A binder for the nucleotidyltransferase family protein of Apilactobacillus timberlakei faces a mixed chemical problem. The site combines hydrophobic side chains on helices and strands, which favor a close nonpolar cover, with backbone groups and polar side chains that need hydrogen-bonding partners if they are shielded from water. Every structure and binding effect described here is computed rather than measured.

The target sequence is: MSAGTIRNTIWQALEGQKQSIMSDVDIVYYDKKSAKEEENKIEKELYKIDSNYKWQVKNEYYMNKYNFIDQPKFSSLYDAISHFVETPTCVGAYLDKYDNIQLIAPYGIKDLMNLNCMPIPLFIKDNNKLYVYKERMLKKKWKNMFPNLTIYLD

The starting minibinder, 64 residues long, is: MKITKEEAIKLAKKYKNYQIIDDYVIIKIRKKGKVFQVIIDPNPKKTLKEVEELLKKGENVIIL

Here is the predicted structure of the unmutated complex.
């Protein structure tokens, strides 16, 4: 579980709202040895386990060009998560080999926990990348859902 | 008296599944196949006793 799912649940709790899954449940993994089509098989297995969620499964090895055509291959799941658009979305949770839940947070959780939305540093330094972030913020309209959220545009 | 950072860490070690990120103490609890999280703010508003009570309830994400 990663990205928007974790972000939204924490923001719901901070706003004192009923915690619910509002959108896709995002599952991300990183496996350069697996074909992209394995995403679909994993998604089908998740629907068999629980059909009440809208599962979205992505192998991040194949996702480097999603926002920009010149983005190199990610080196790891951590690297891929660090390239999501805004800092509060750069989070993930996994089960380690001891069956403990571990959080991945390349930029920490301070922005997330304080209802601050900021573009990642890579997007700030390039007007084309910053434009992608700004268009995303206009489309998402998160202030409507989370009234105490502060969205930084630069 | 609000819970101290030392008290939060000591409490987290009793649960064994915890993480510290940006001075937030995150206690992760698995009960009956469900996962619950208690996140203790570095400037908490709860006492040690209140945090202990919430950990026993096993509710969704709780931010303190």
């Amino acid at each position: 579980m990663s990205a928007g799912t974790i972000r939204n649940t924490i923001w719901q709790a901070l706003e004192g709202q009923k915690q619910s899954i509002m959108s896709d449940v995002d599952i991300v993994y990183y496996d350069k040895k697996s074909a992209k089509e394995e995403e679909n098989k994993i998604e089908k297995e998740l629907y068999k386990i629980d059909s009440n969620y809208k599962w979205q499964v992505k192998n991040e090895y194949y996702m480097n060009k999603y926002n920009f055509i010149d983005q190199p291959k990610f080196s790891s799941l951590y690297d891929a998560i660090s390239h999501f658009v805004e800092t509060p979305t750069c989070v993930g949770a996994y089960l380690d080999k001891y069956d403990n839940i571990q959080l991945i947070a390349p930029y920490g959780i301070k922005d997330l926990m304080n209802l601050n939305c900021m573009p990642i540093p890579l997007f700030i330094k390039d007007n084309n990348k910053l434009y992608v972030y700004k268009e995303r913020m206009l489309k998402k309209k998160w202030k409507n859902m989370f009234p105490n959220l502060t969205i930084y545009l630069d | 008296m609000k819970i101290t950072k030392e008290e939060a860490i000591k409490l987290a070690k009793k649960y064994k599944n915890y993480q510290i990120i940006d001075d937030y103490v995150i206690i992760k609890i698995r009960k009956k196949g469900k996962v619950f999280q208690v996140i203790i703010d570095p400037n908490p508003k709860k006492t040690l006793k209140e945090v202990e009570e919430l950990l026993k309830k096993g509710e969704n994400v709780i931010i303190l």

Its first two strands and adjoining loops lie against target Asp99 to Leu103 and Gly108 to Met113, while its tail reaches target Leu14. Each round makes replacements in the reference, the best binder so far, which changes only when a variant surpasses it.

Round 1 introduces p.Gln19Glu, p.Tyr24Leu, p.Val35Ile and p.Asn60Ser, giving what is likely a far poorer binder. In the reference, binder Gln19 hydrogen-bonds to the backbone of target Leu103, and binder Tyr24 covers target Ile109 and Met113. A charge beside the leucine and a smaller cover could both be costly, but the variant has no reliable pose in which to check.

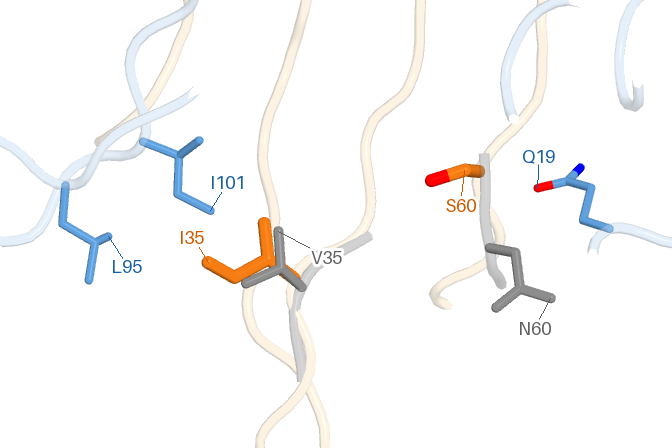
Binder p.Asn60Ser and p.Val35Ile are overlaid on the earlier pose near target Gln19, Leu95 and Ile101, with old side chains gray, new ones orange and target residues blue. In every panel, a dashed line is a polar contact in that particular model; the discussion ignores those that don't recur across predictions.

Should round 2's p.Asp22Asn, p.Lys28Met and p.Ile63Val be adopted, the target is predicted to be held much more weakly. Binder Asp22 bonds to the backbone of target Ile109 and Lys110, Lys28 to that of target Ile101, and Ile63 touches target Leu14. Neutralizing the aspartate may weaken its bonds, though the new arrangement is too uncertain to tell.

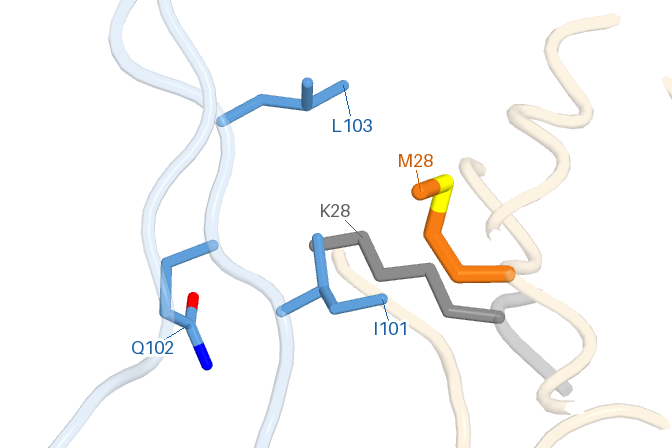
Binder p.Lys28Met is overlaid on the earlier pose beside target Ile101, Gln102 and Leu103.

In round 3, after p.Lys28Phe and p.Ile62Val, modelled binding improves greatly, and this variant becomes the reference. On the second strand, Phe28 gives up the lysine's hydrogen bond but lies against both target Ile101 and Leu103, a natural setting for a nonpolar ring. Binder Asn17 now bonds to the target Ile101 backbone. In the tail, Val62 meets target Leu14 and Met113, where the isoleucine had no steady contact. Either replacement, or both, could account for the gain.

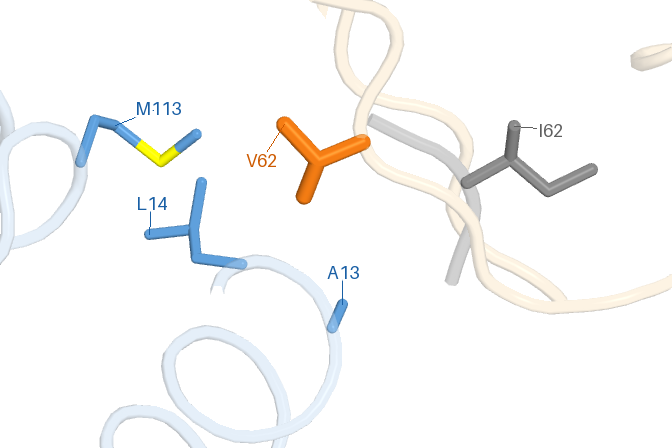
Binder p.Ile62Val is shown with target Ala13, Leu14 and Met113.

Round 4's p.Asn17Ser, p.Tyr24Asp, p.Arg30Lys and p.Gln37Asp are expected to weaken the complex severely. No dependable pose emerges. Binder Asp24 would bring a carboxylate to the nonpolar target Ile109 and Met113, while Ser17 may be too short to stand in for the asparagine. Lys30 keeps the charge but lacks the guanidinium of Arg30, which forms a salt bridge with target Asp99.

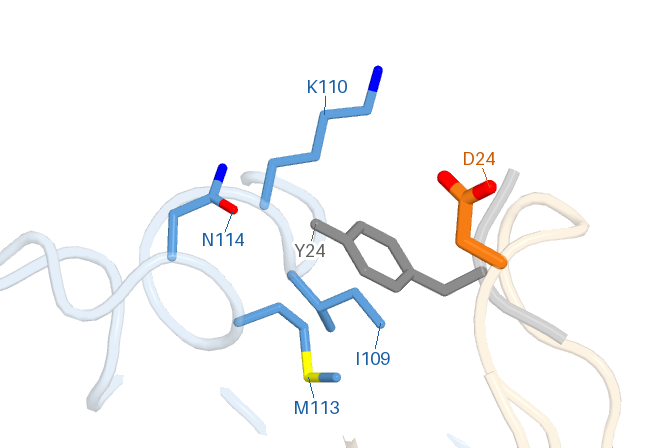
Binder p.Tyr24Asp is shown with target Ile109, Lys110, Met113 and Asn114.

What p.Lys16Val, p.Arg30Tyr, p.Val35Glu and p.Asn60Thr do in round 5 is sharply reduce predicted binding. Tyrosine cannot supply the salt bridge to target Asp99, and glutamate puts a charge where binder Val35 rests on target Ile101. Both are plausible liabilities, although the variant cannot be placed with confidence.

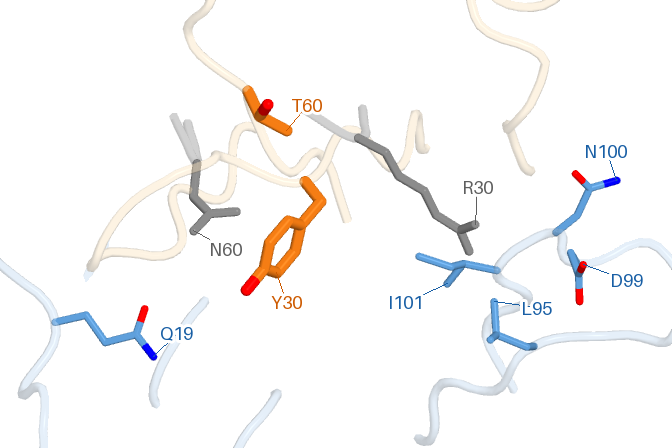
Binder p.Arg30Tyr and p.Asn60Thr are shown with target Gln19, Asp99, Asn100 and Ile101.

With p.Lys16Arg, p.Phe28Leu and p.Arg30Ala, round 6 likely yields a much poorer binder. Arg16 gains hydrogen bonds to target Asn100 and the Tyr98 backbone. However, Ala30 loses both the salt bridge and the backbone bond to target Asp99, and Leu28 keeps target Ile101 but no longer reaches Leu103. The new polar contacts apparently fail to cover those losses.

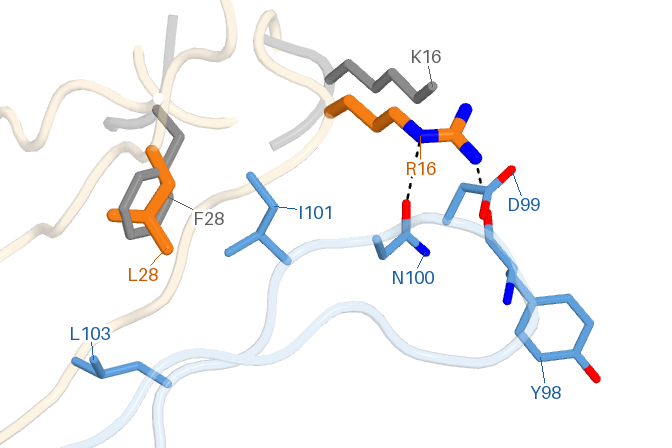
Binder p.Lys16Arg and p.Phe28Leu are shown with target Tyr98, Asn100, Ile101 and Leu103.

If round 7's p.Phe28Ile and p.Leu64Ala are adopted, the computed hold on the target is weaker. Like leucine, Ile28 touches target Ile101 without reaching Leu103, and the terminal Ala64 gives up contact with target Leu14. Reduced nonpolar coverage is a reasonable explanation, though the two sites cannot be weighed separately.

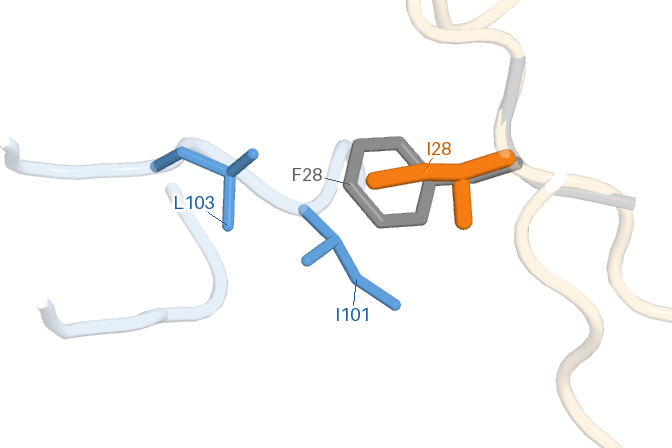
Binder p.Phe28Ile is shown with target Ile101 and Leu103.

Predicted binding deteriorates badly in round 8, after p.Asp22Phe and p.Asn60Asp. The backbone of target Ile109 and Lys110 lies at the start of a helix, where exposed amide groups typically welcome a carboxylate like that of binder Asp22. Phenylalanine offers no equivalent. Asp60 also adds charge beside target Gln19, and the variant's position is unresolved.

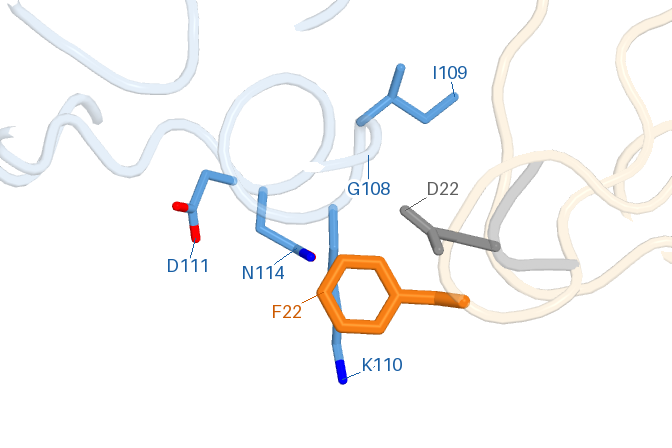
Binder p.Asp22Phe is overlaid on the earlier pose near target Gly108, Ile109, Lys110 and Asp111.

Round 9 combines p.Lys5Leu, p.Asn17Lys and p.Gln19Met, which are expected to destabilize the complex greatly. Binder Lys5 has no steady target contact, but Asn17 and Gln19, on the first strand, bond to the backbone of target Ile101 and Leu103. Losing both amide side chains may undo that pairing, though no trustworthy pose confirms it.

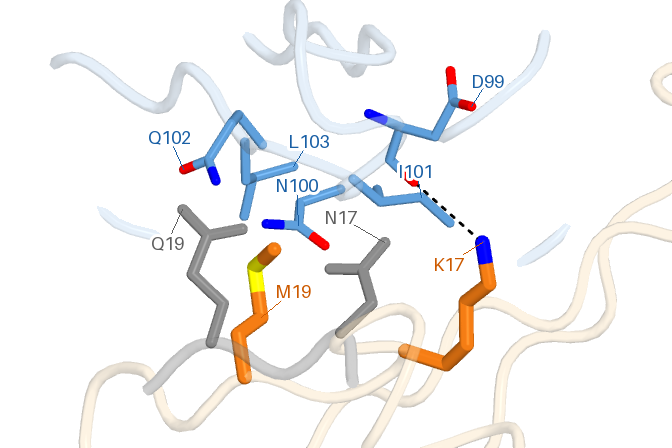
Binder p.Gln19Met and p.Asn17Lys are shown with target Asp99 to Leu103.

The effect of p.Arg30Ile and p.Ile39Leu in round 10 is a large drop in modelled binding. Isoleucine cannot pair with the charge of target Asp99, and leucine changes the branching of a third-strand residue that fits against target Ile10 and Met113. The lost charge seems the likelier cause, but the docking is too uncertain to settle it.

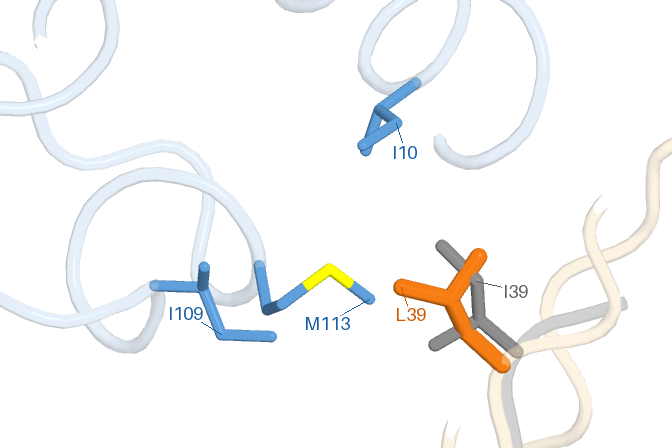
Binder p.Ile39Leu is shown with target Ile10, Ile109 and Met113.

Round 11, with p.Asn17Phe, p.Gln19Glu, p.Tyr24Val and p.Phe28Leu, likely gives a far weaker binder. It alters both residues that bond to target Ile101 and Leu103, and shrinks the aromatic cover over those residues and over target Ile109 and Met113. With so much disturbed and no credible pose, no single cause stands out.

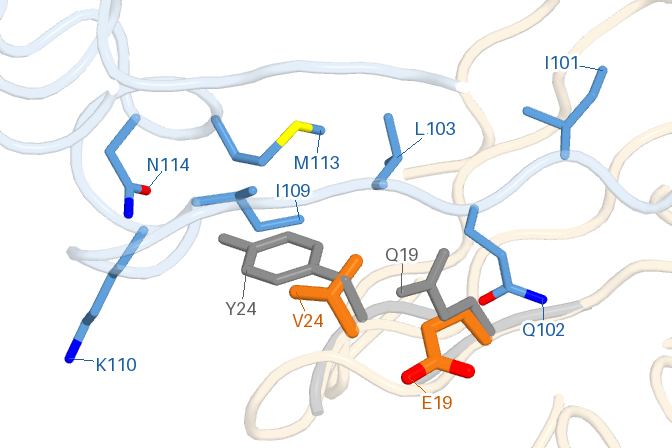
Binder p.Tyr24Val and p.Gln19Glu are overlaid on the earlier pose near target Leu103, Ile109 and Met113.

Should p.Asn17His and p.Tyr24Glu be adopted in round 12, the target is expected to be held far more loosely. Histidine can hydrogen-bond, but its ring may not fit where binder Asn17 meets target Asn100 and Ile101. Glutamate would bring charge to target Ile109 and Met113. These remain inferences, since the model finds no settled placement.

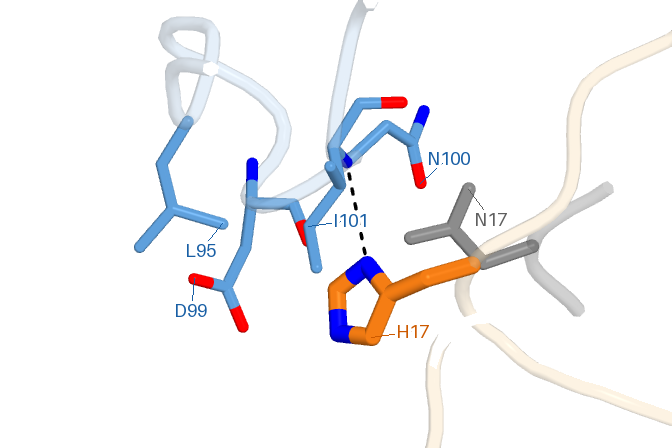
Binder p.Asn17His is shown with target Leu95, Asp99, Asn100 and Ile101.

After round 13's p.Pro44Ser, p.Leu54Met and p.Val61Ile, computed binding improves, and all three enter the reference. Positions 44 and 54 have no steady target contact before or after. Ile61, a methylene larger than valine, newly reaches Thr9 and Ala13 on a target helix. Binder Ile63 takes over target Leu14 and Met113 from Val62 and adds Ala13, while binder Ile39 loses target Ile10. A better seated tail may explain the gain, though the other replacements could contribute through the fold.

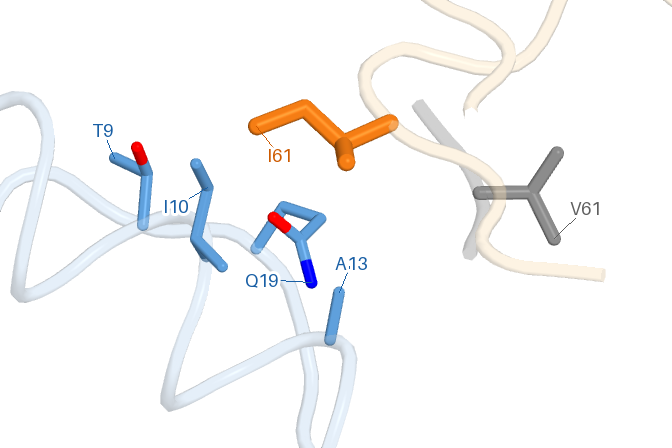
Binder p.Val61Ile is shown with target Thr9, Ile10, Ala13 and Gln19.

In round 14, p.Phe36Pro and p.Asp41Ser are expected to weaken the complex substantially. Pro36 gains a loop contact with target Ile101, and position 41 stays without a steady partner. Elsewhere, binder Lys16 loses the contacts it has acquired with target Tyr98 and Asn100, and binder Ile26 shifts from target Leu103 to Ile109. These changes do not clearly explain so large a decline.

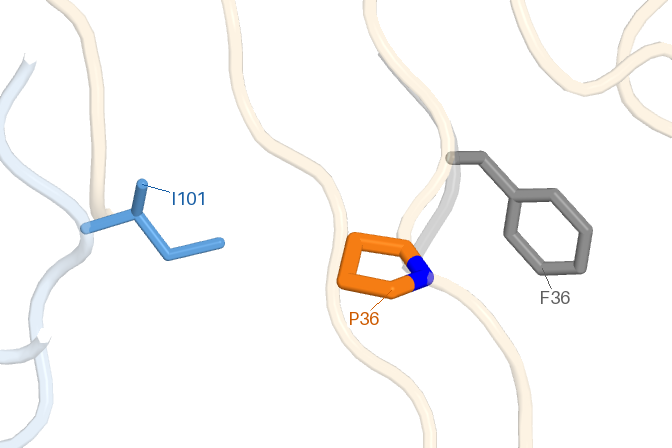
Binder p.Phe36Pro is shown with target Ile101.

What round 15's p.Tyr24Lys and p.Arg30Ile do is cut predicted binding steeply, leaving no convincing pose. In this reference, binder Tyr24 both covers target Ile109 and Met113 and hydrogen-bonds to target Asn114. A flexible, charged lysine is probably a poor substitute for that ring, and Ile30 again forfeits the salt bridge to target Asp99.

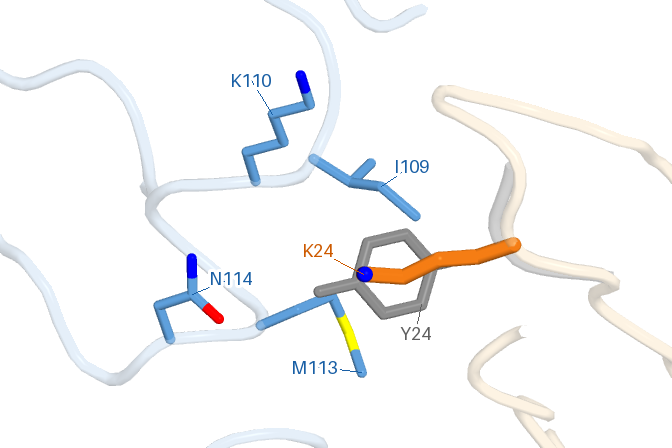
Binder p.Tyr24Lys is shown with target Ile109, Lys110, Met113 and Asn114.

Round 16 brings p.Asp22Ile, p.Arg30Thr and p.Ile39Val, likely making a much poorer binder. The charged side chains facing the target Ile109 and Lys110 backbone and target Asp99 disappear together, while Val39 offers less bulk toward target Met113. Loss of the polar anchors would fit the result, but the new contacts cannot be read reliably.

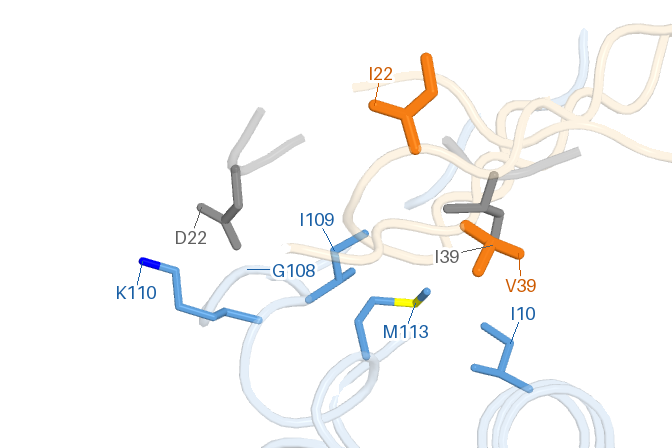
Binder p.Asp22Ile and p.Ile39Val are overlaid on the earlier pose near target Ile10, Ile109, Lys110 and Met113.

With round 17's p.Lys16Trp, p.Gln19Asn, p.Ile21Thr and p.Ile26Met, the modelled grip on the target is far weaker. Binder positions 19, 21 and 26 all touch target Leu103 in the reference, so a shorter amide, a more polar threonine and a flexible methionine may together loosen that packing. Tryptophan adds bulk near target Tyr98 and Asn100. The binder's placement is again doubtful.

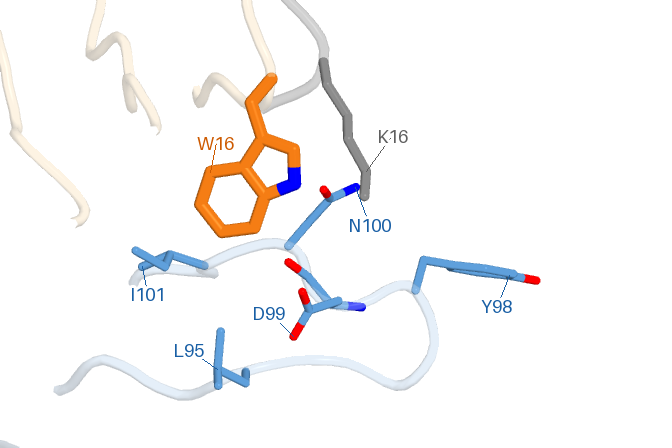
Binder p.Lys16Trp is overlaid on the earlier pose near target Tyr98, Asp99 and Asn100.

In round 18, after p.Asn17Lys, p.Val35Ile, p.Met54Ala and p.Ile61Phe, predicted binding deteriorates greatly. Phe61 adds target Ile10 to Thr9 and Ala13, Ile35 keeps target Ile101, and position 54 remains off the interface. Lys17, however, loses the backbone bond and packing with target Ile101, and binder Lys16 lets go of target Tyr98 and Asn100. Extra nonpolar contact seemingly cannot offset the loosened first strand.

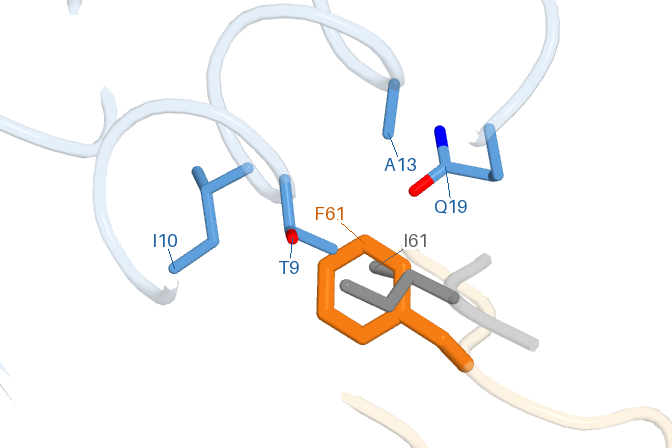
Binder p.Ile61Phe is shown with target Thr9, Ile10, Ala13 and Gln19.

Round 19's p.Lys16Gly, p.Phe36Pro, p.Gln37Ile and p.Leu64Asn are expected to strengthen the complex, and the variant becomes the reference. Gly16 gives up target Tyr98 and Asn100, Pro36 meets target Ile101, Ile37 has no steady contact, and Asn64 only grazes target Leu14. Binder Val35 gains target Thr9, Ile61 gains target Gln19 and Ile26 gains target Ile109, while Ile21, Ile26 and Phe28 all lose target Leu103. The contacts give no clear reason for the gain. Since Pro36 and the loss of the Lys16 contacts also occur in round 14, neither decides the outcome alone.

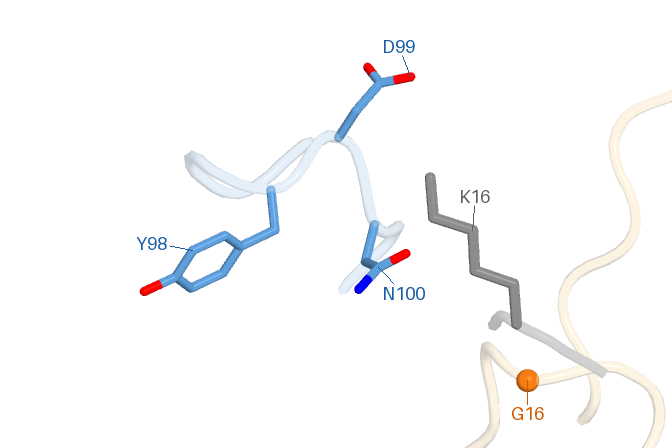
Binder p.Lys16Gly is shown with target Tyr98, Asp99 and Asn100.

The best design overall carries the replacements of rounds 3, 13 and 19. It has a confidently modelled interface and is predicted to bind far better than the starting binder.

Its sequence is: MKITKEEAIKLAKKYGNYQIIDDYVIIFIRKKGKVPIVIIDPNSKKTLKEVEEMLKKGENIVIN

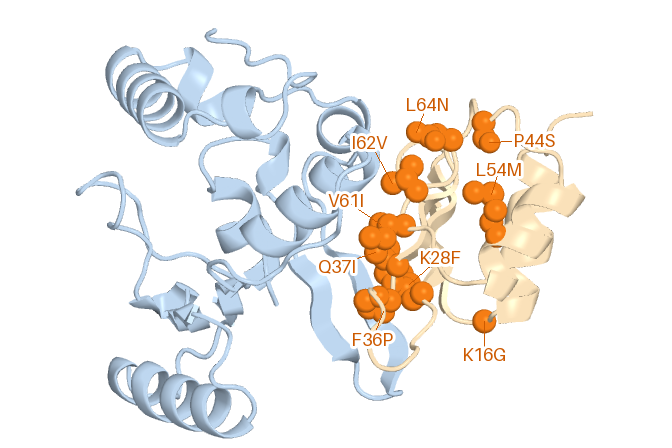
The whole final complex is shown with the target pale blue, the binder pale orange and side chains that differ from the start as orange spheres.

For this target, the predictions favor polar anchors set around nonpolar packing. On the binder, they favor the amides Asn17 and Gln19 along the backbone of target Ile101 and Leu103, the carboxylate of Asp22 at the backbone of target Ile109 and Lys110, and Arg30 against target Asp99. They also favor aromatic rings, with Tyr24 over target Ile109 and Met113 and Phe28 on target Ile101. Aliphatic binder residues complete the surface: Ile21 and Ile26 at target Ile109, Ile39 at target Met113, and Ile61 and Val62 along target Ala13, Leu14 and Met113. Binder positions 16 and 64 appear able to do without firm contacts.

The changes to avoid are removing or reshaping the polar anchors, putting charge at position 24 or 35, and shrinking either aromatic ring. Because every round changes several residues at once, these preferences rest on recurring patterns, and no single replacement is tested alone.